Engineer: What is the target?

Analyst: Elongation factor G (EF-G) from Bacteroidales, possibly just one domain of it. All structures and binding effects here are computational predictions, with no experimental measurements behind them.

Engineer: The target sequence is MGATHLDVYVDKIKLNNQSGTVCALNCRYKDGVDGEQKRTGATDSFPVGQNKTLDLNSLPELNELYNKGREVYVTAHVDVKAGKDDYADIWAKYKPNSEKGAEFTISGVINFTDVGFNGLID

The starting binder, a 75-residue minibinder, is NNYEFDPSVLKTPVVQKNFKEVKKIVLKLVKKADKYSAADKEKIEFVLEIAKDPDNLLYFNIAFAYLLAPILAKQ

Here is the predicted structure of the unmutated complex.
């Protein structure tokens, strides 16, 4: 299934945990639509019923590319405790201080999860 | 990093369904317990007891992830 690339700017990613796992949130990023996919460092782990917001403004990997004039795409990458990682297939563009976020939810159970895009948030 | 906790999420149909599935995974491990070490068998029995109490869903989530999911990963 192909990835979707939104023409919108964000400076944060939020993940809601509605799954049977304990998970942590990374930013998955790439330099342009065809770039190599890389990950930032993770948040702390959080169990079901919690959510975390990752502030992208503080991530040097993203800012280095942005400051070189690169088009940086970002999505949620989820580390699953003792299970397969997962990630979304909806990408937004990073722009520092854009004051919008991309919100995602992980659901399902270990090794059979889904990371869905909820929409943009302020 | 900021976080929020919404305990009402634990009672939603999607979360309840997910934890019924996690309980099924635990029950499969119980059926195979004789194939595991004494230490792993203790973990399986401990988490099964937690899973019996519907008020322990958050603790069940954490106990499963830290104690039983690693056993599954070895298979």
């Amino acid at each position: 299934m192909g990835a979707t690339h939104l023409d919108v700017y964000v400076d944060k990613i939020k993940l809601n945990n509605q799954s049977g796992t304990v998970c942590a949130l990374n930013c998955r990023y790439k330099d342009g639509v065809d770039g190599e996919q890389k990950r930032t460092g993770a948040t702390d782990s959080f169990p079901v019923g919690q959510n975390k917001t990752l502030d992208l403004n503080s991530l040097p990997e993203l800012n280095e590319l942005y400051n070189k004039g690169r088009e940086v795409y970002v999505t949620a990458h989820v580390d699953v405790k003792a299970g397969k990682d997962d990630y979304a297939d909806i990408w937004a563009k990073y722009k520092p201080n854009s004051e919008k976020g991309a919100e995602f939810t992980i659901s399902g159970v270990i090794n059979f999860t889904d990371v869905g895009f909820n929409g943009l948030i302020d | 990093n900021n976080y929020e906790f919404d305990p009402s999420v634990l009672k939603t149909p999607v979360v309840q369904k997910n934890f019924k599935e996690v309980k099924k995974i635990v029950l499969k491990l119980v059926k195979k317990a004789d194939k595991y070490s004494a230490a792993d068998k203790e973990k399986i029995e401990f988490v099964l007891e937690i899973a019996k109490d519907p008020d322990n869903l958050l603790y069940f989530n954490i106990a499963f992830a830290y104690l039983l999911a690693p056993i599954l990963a070895k298979q």

Where does it sit?

Analyst: Mostly on target loops around Q18–V22, P47–V48, K81–A82 and G108–I110. The binder's opening loop pairs with the target strand at G49–N51, while helices 1, 2 and 4 cover the loops.

Engineer: How does E21→L + F64→Y affect affinity?

Analyst: Predicted affinity drops sharply, and no reliable pose emerges. Binder E21 in helix 2 only grazes target V109, while F64 in helix 4 rests on target I110. An added hydroxyl may suit that greasy contact poorly, but either swap could be responsible.

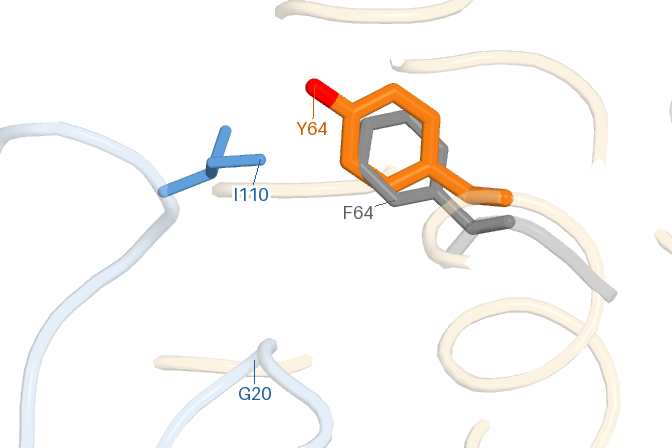
F64→Y overlaid on the earlier pose near target G20 and I110, with the old side chain gray, the new one orange and target residues blue. The close-ups each come from a single predicted structure, whose polar contacts are dashed; the text goes by what most predictions agree on, which may be fewer bonds.

Engineer: Is N18→E + N61→T likely to harm binding?

Analyst: Yes, it is predicted to be very harmful, leaving the placement uncertain. Binder N18 in helix 2 hydrogen-bonds to the backbone of target Q18, and N61 in helix 4 to that of target T21 and V48. Glutamate cannot donate such bonds, and threonine may not reach.

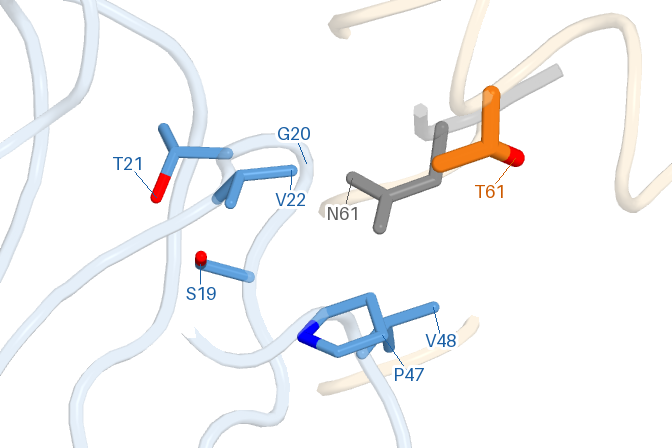
N61→T overlaid on the earlier pose near target S19–V22, P47 and V48.

Engineer: Does F5→T + N61→T compromise binding?

Analyst: Yes, severely in the prediction, with no dependable pose. Besides replacing the N61 amide, it removes the ring that the binder's opening loop lays against target G49 and Q50.

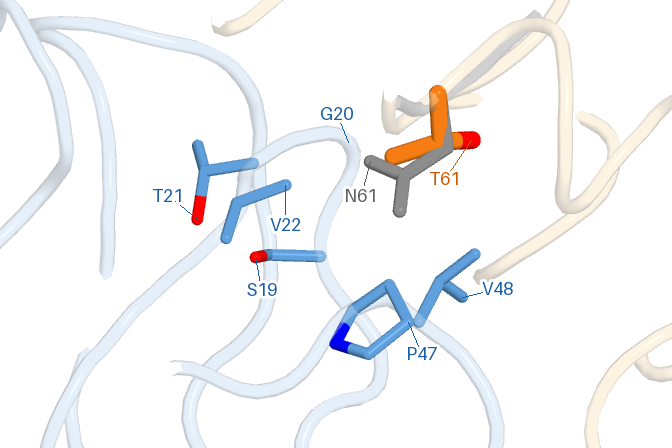
N61→T with target S19–V22, P47 and V48.

Engineer: Would V22→L + Y66→K strengthen the grip?

Analyst: No, the modelled grip is far weaker and the pose unresolved. Binder V22 in helix 2 touches target V109, and Y66 in helix 4 lies against target K81. Lysine there could repel K81, though the leucine may also contribute.

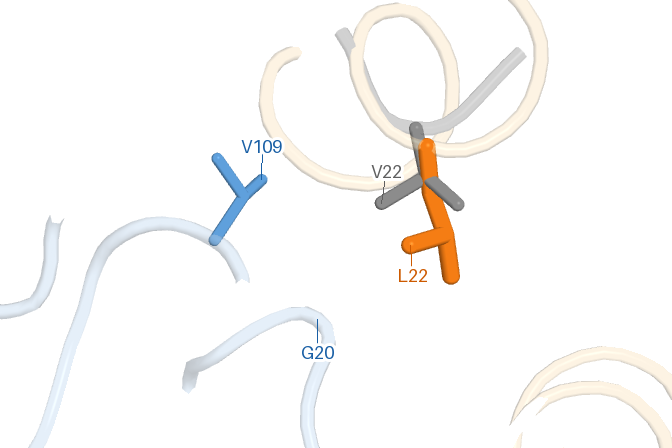
Binder V22→L with target G20 and V109.

Engineer: How does A65→S compare with the reference?

Analyst: It falls far short in predicted affinity, with no trustworthy pose. Binder A65 in helix 4 nestles against target V22 and K81. In this setting, burying a hydroxyl may cost more than it returns.

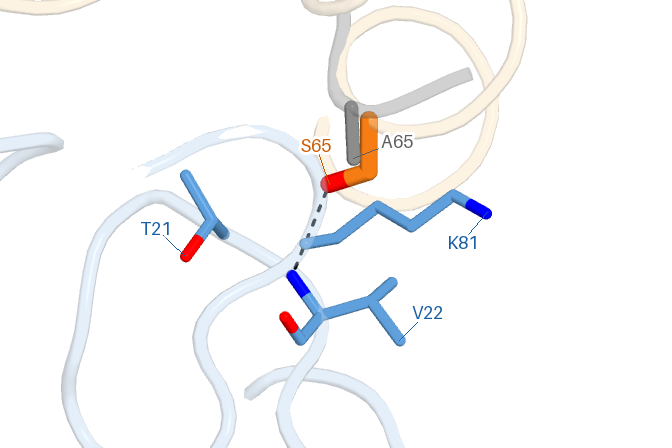
A65→S with target T21, V22 and K81.

Engineer: Evaluate the effect of V22→L + A69→S.

Analyst: Predicted affinity decreases. The leucine reaches target G20 as well as V109, while S69, like the alanine, only skims target K81, A82 and I110. Some contacts form elsewhere, but binder F19, N61 and F64 lose their packing against target S19, P47 and I110, respectively. The extra bulk may shift the fit.

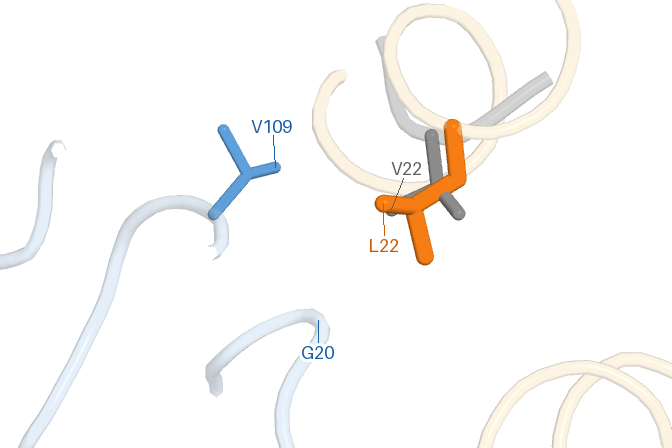
Binder V22→L beside target G20 and V109.

Engineer: Is E4→N likely to be harmful?

Analyst: No, it is predicted to help, and it becomes the reference. This binder loop position gives up a salt bridge with target K14, keeps its backbone bonds with target N51 and adds a side-chain hydrogen bond to N51. A short amide at the strand edge seems worth more than the charge pair.

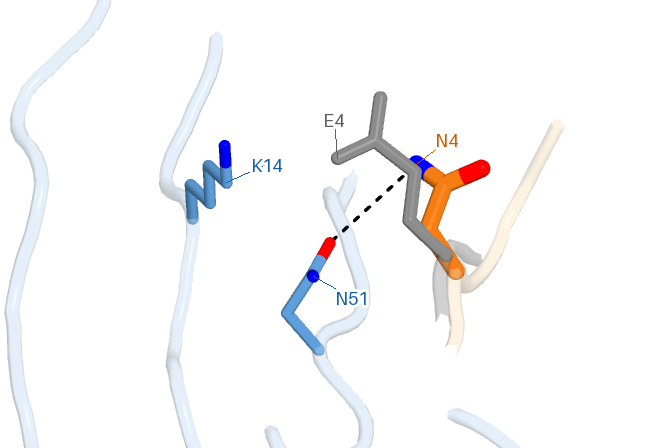
E4→N with target K14 and N51.

Engineer: Does F5→Y + V22→Q compromise binding?

Analyst: No, it's a predicted improvement, and both swaps carry forward. Binder Y5 keeps the ring against target G49 and Q50. Binder Q22 still touches target V109 and now hydrogen-bonds to the backbone of G20 and I110, bridging two loops as valine cannot. Binder N18 and N61 gain bonds to target G108 and G20, while binder N2 and Y3 let go. The bridge is a plausible cause, but neither swap is isolated.

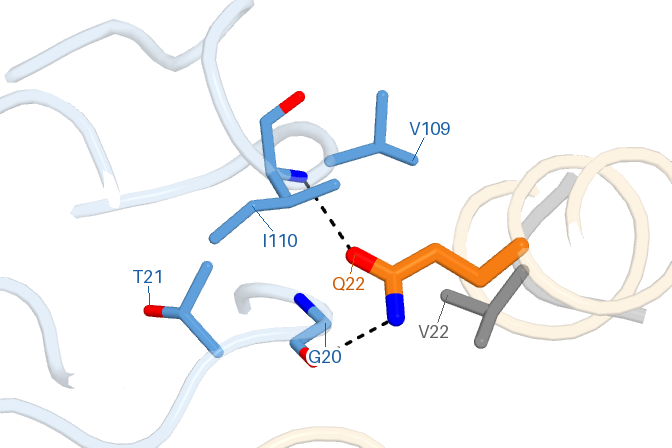
Binder V22→Q with target G20, T21, V109 and I110.

Engineer: Would N4→Q + L10→N tighten the hold?

Analyst: No, the computed hold is much weaker, with no clear pose. Glutamine lengthens the side chain beside target N51, and asparagine puts a polar group where L10, in binder helix 1, covers target V48. Either could spoil the fit.

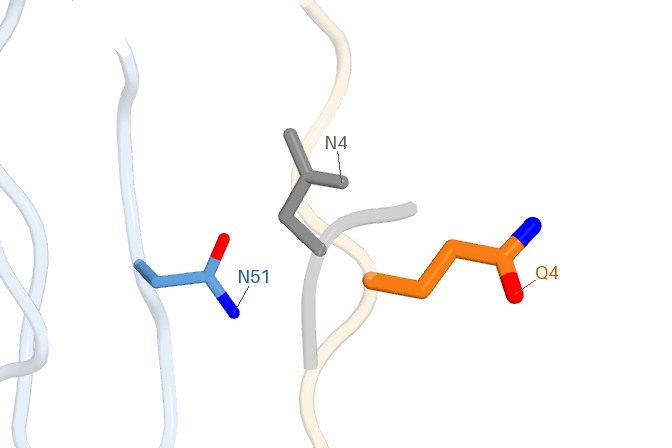
N4→Q overlaid on the earlier pose near target N51.

Engineer: How does L10→Q + Q22→M compare?

Analyst: It is predicted to fall well below the reference, without a credible pose. Target V48 again loses its leucine partner, and methionine cannot reproduce the binder's amide bonds to target G20 and I110.

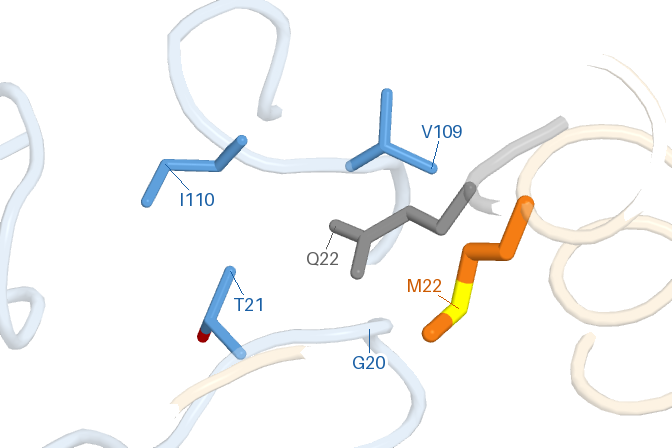
Q22→M with target G20, T21, V109 and I110.

Engineer: What does V9→S + L10→G do to affinity?

Analyst: Predicted affinity falls steeply, and the placement is uncertain. Binder V9 sits against target Q18 and G49, next to L10 on target V48. The swaps strip away that nonpolar surface, and glycine may also loosen helix 1.

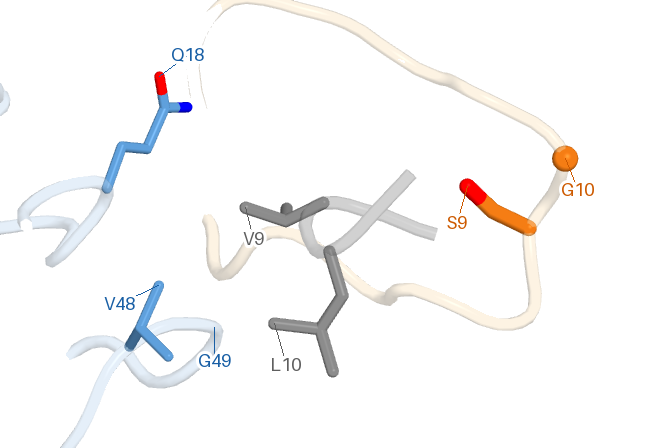
V9→S + L10→G overlaid on the earlier pose near target Q18, V48 and G49.

Engineer: Is L27→K + N61→T likely to hurt?

Analyst: Yes, the predicted harm is large. Binder position 27 in helix 2 has no lasting target contact either way. T61 touches target G20, T21 and V48 but loses the asparagine's bonds to their backbone. That loss fits every design with T61, although each has a second swap, and K27 could disturb the binder's fold.

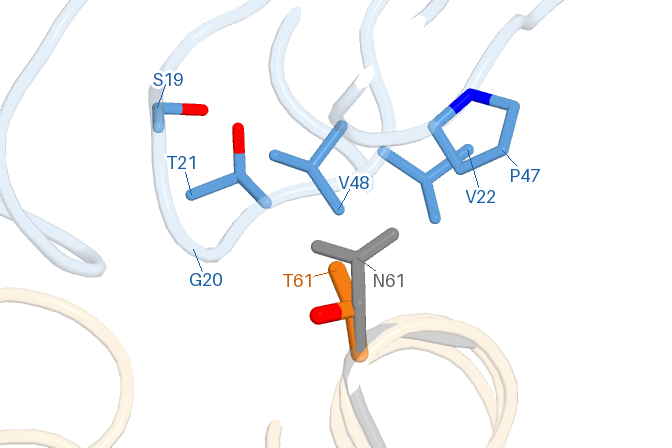
N61→T among target S19–V22, P47 and V48.

Engineer: Does V9→T + Q22→N compromise binding?

Analyst: Yes, heavily in the prediction. Binder T9 keeps target G49 but loses Q18, and binder D6 loses its backbone pairing with G49. Binder N22 still bonds to target G20 but no longer to I110, suggesting it is too short to span the loops.

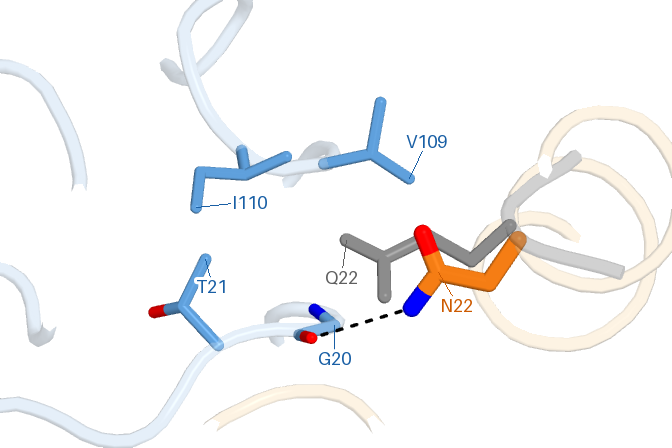
Q22→N with target G20, T21, V109 and I110.

Engineer: Would L58→V + A69→P strengthen the grip?

Analyst: No, the modelled grip weakens greatly. These helix 4 positions still meet target P47 and A82, respectively, but binder P70 loses A82. Proline may distort the helix; the contacts alone hardly explain so large a drop.

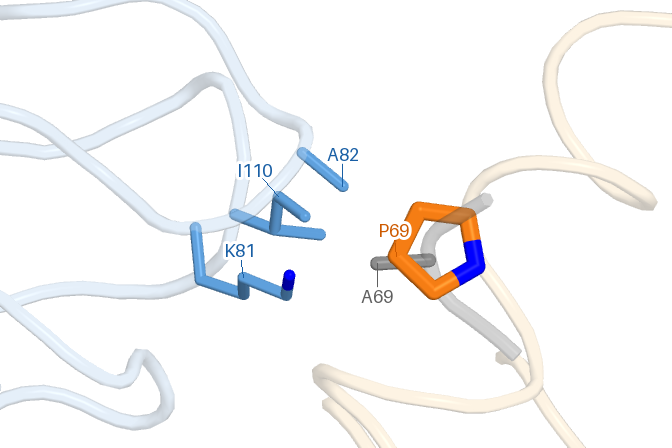
A69→P with target K81, A82 and I110.

Engineer: How does N18→Q + A73→L compare with the reference?

Analyst: Its predicted affinity is far lower. The binder's longer amide bonds to the backbone of target S19 and G20 instead of Q18 and G108, and loses target V109. Binder L73 packs against target A82, which alanine only brushes. Misplaced hydrogen bonds may outweigh that packing, though the effects aren't separable.

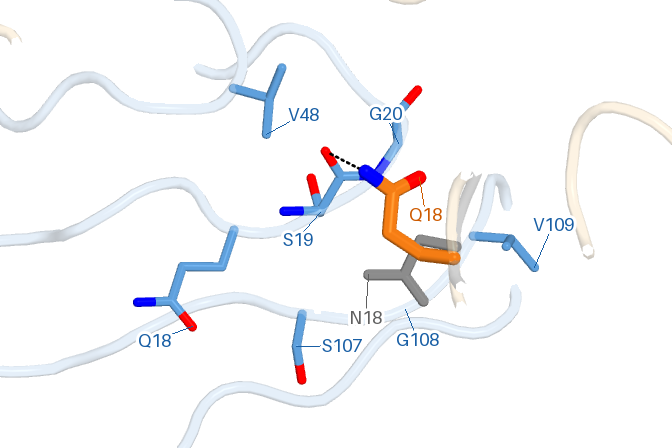
Binder N18→Q with target Q18–G20, V48 and S107–V109.

Engineer: Evaluate the effect of A69→M.

Analyst: Predicted affinity decreases greatly. Methionine keeps target A82 and reaches I110, but binder P70 again loses A82. A long side chain may prop the end of helix 4 away from the target.

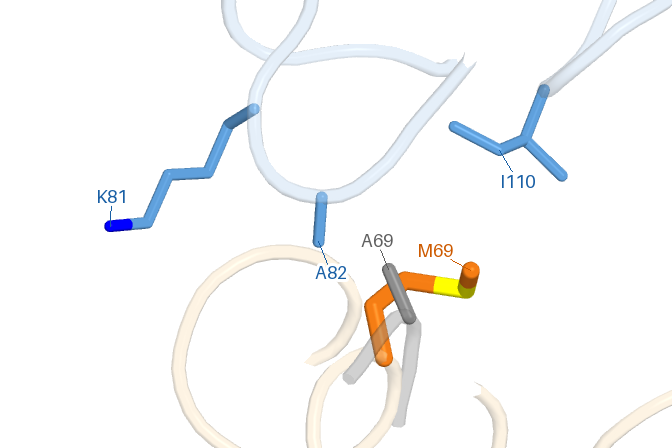
A69→M with target K81, A82 and I110.

Engineer: Is Y3→Q + A65→S likely to be harmful?

Analyst: No, it is predicted to be beneficial and becomes the reference. Binder Y3 has no stable contact by now, and Q3 only brushes target N51. Binder S65 keeps the packing against target V22 and K81 and adds a hydrogen bond to that valine's backbone. The same serine fares very poorly in the starting binder, so the intervening swaps, or Q3, may let its hydroxyl find a partner.

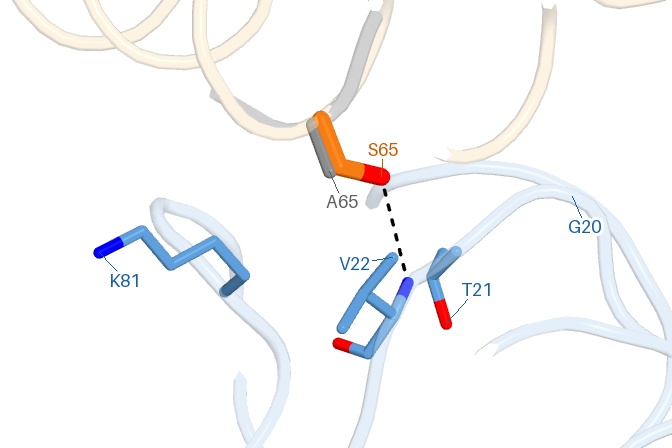
A65→S with target G20–V22 and K81.

Engineer: Which design is best overall?

Analyst: That one, carrying Y3→Q + E4→N + F5→Y + V22→Q + A65→S. Its predicted binding is far better than the starting binder's, and its interface is modelled with confidence.

Its sequence is NNQNYDPSVLKTPVVQKNFKEQKKIVLKLVKKADKYSAADKEKIEFVLEIAKDPDNLLYFNIAFSYLLAPILAKQ

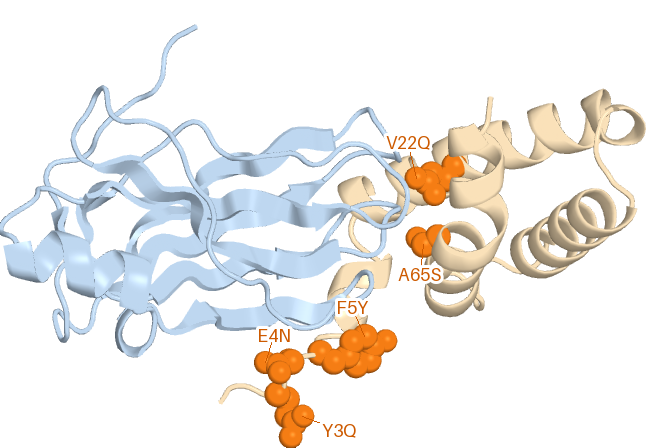
The whole final complex, with the target pale blue, the binder pale orange and side chains that differ from the start as orange spheres.

Engineer: What does this target want from a binder?

Analyst: The predictions favor polar side chains of the right length to meet exposed loop backbone: binder N18 for target Q18, Q22 bridging target G20 and I110, and N61 for target G20, T21 and V48. Binder S65 suits target V22, but only in the later setting. Along the strand, they favor binder N4 and D6 pairing through their backbones with target N51 and G49, with a ring at position 5.

Packing surrounds those bonds: binder V9 meets target Q18 and G49, L10 and V15 cover target V48, L58 and I62 meet target P47, F64 meets target I110, and Y66 meets target K81.

The predictions disfavor resizing the amides, making binder positions 9 and 10 polar, and replacing the small A69 near target A82. Most of those lessons come from paired swaps, so the warning against methionine at 69 is the most direct.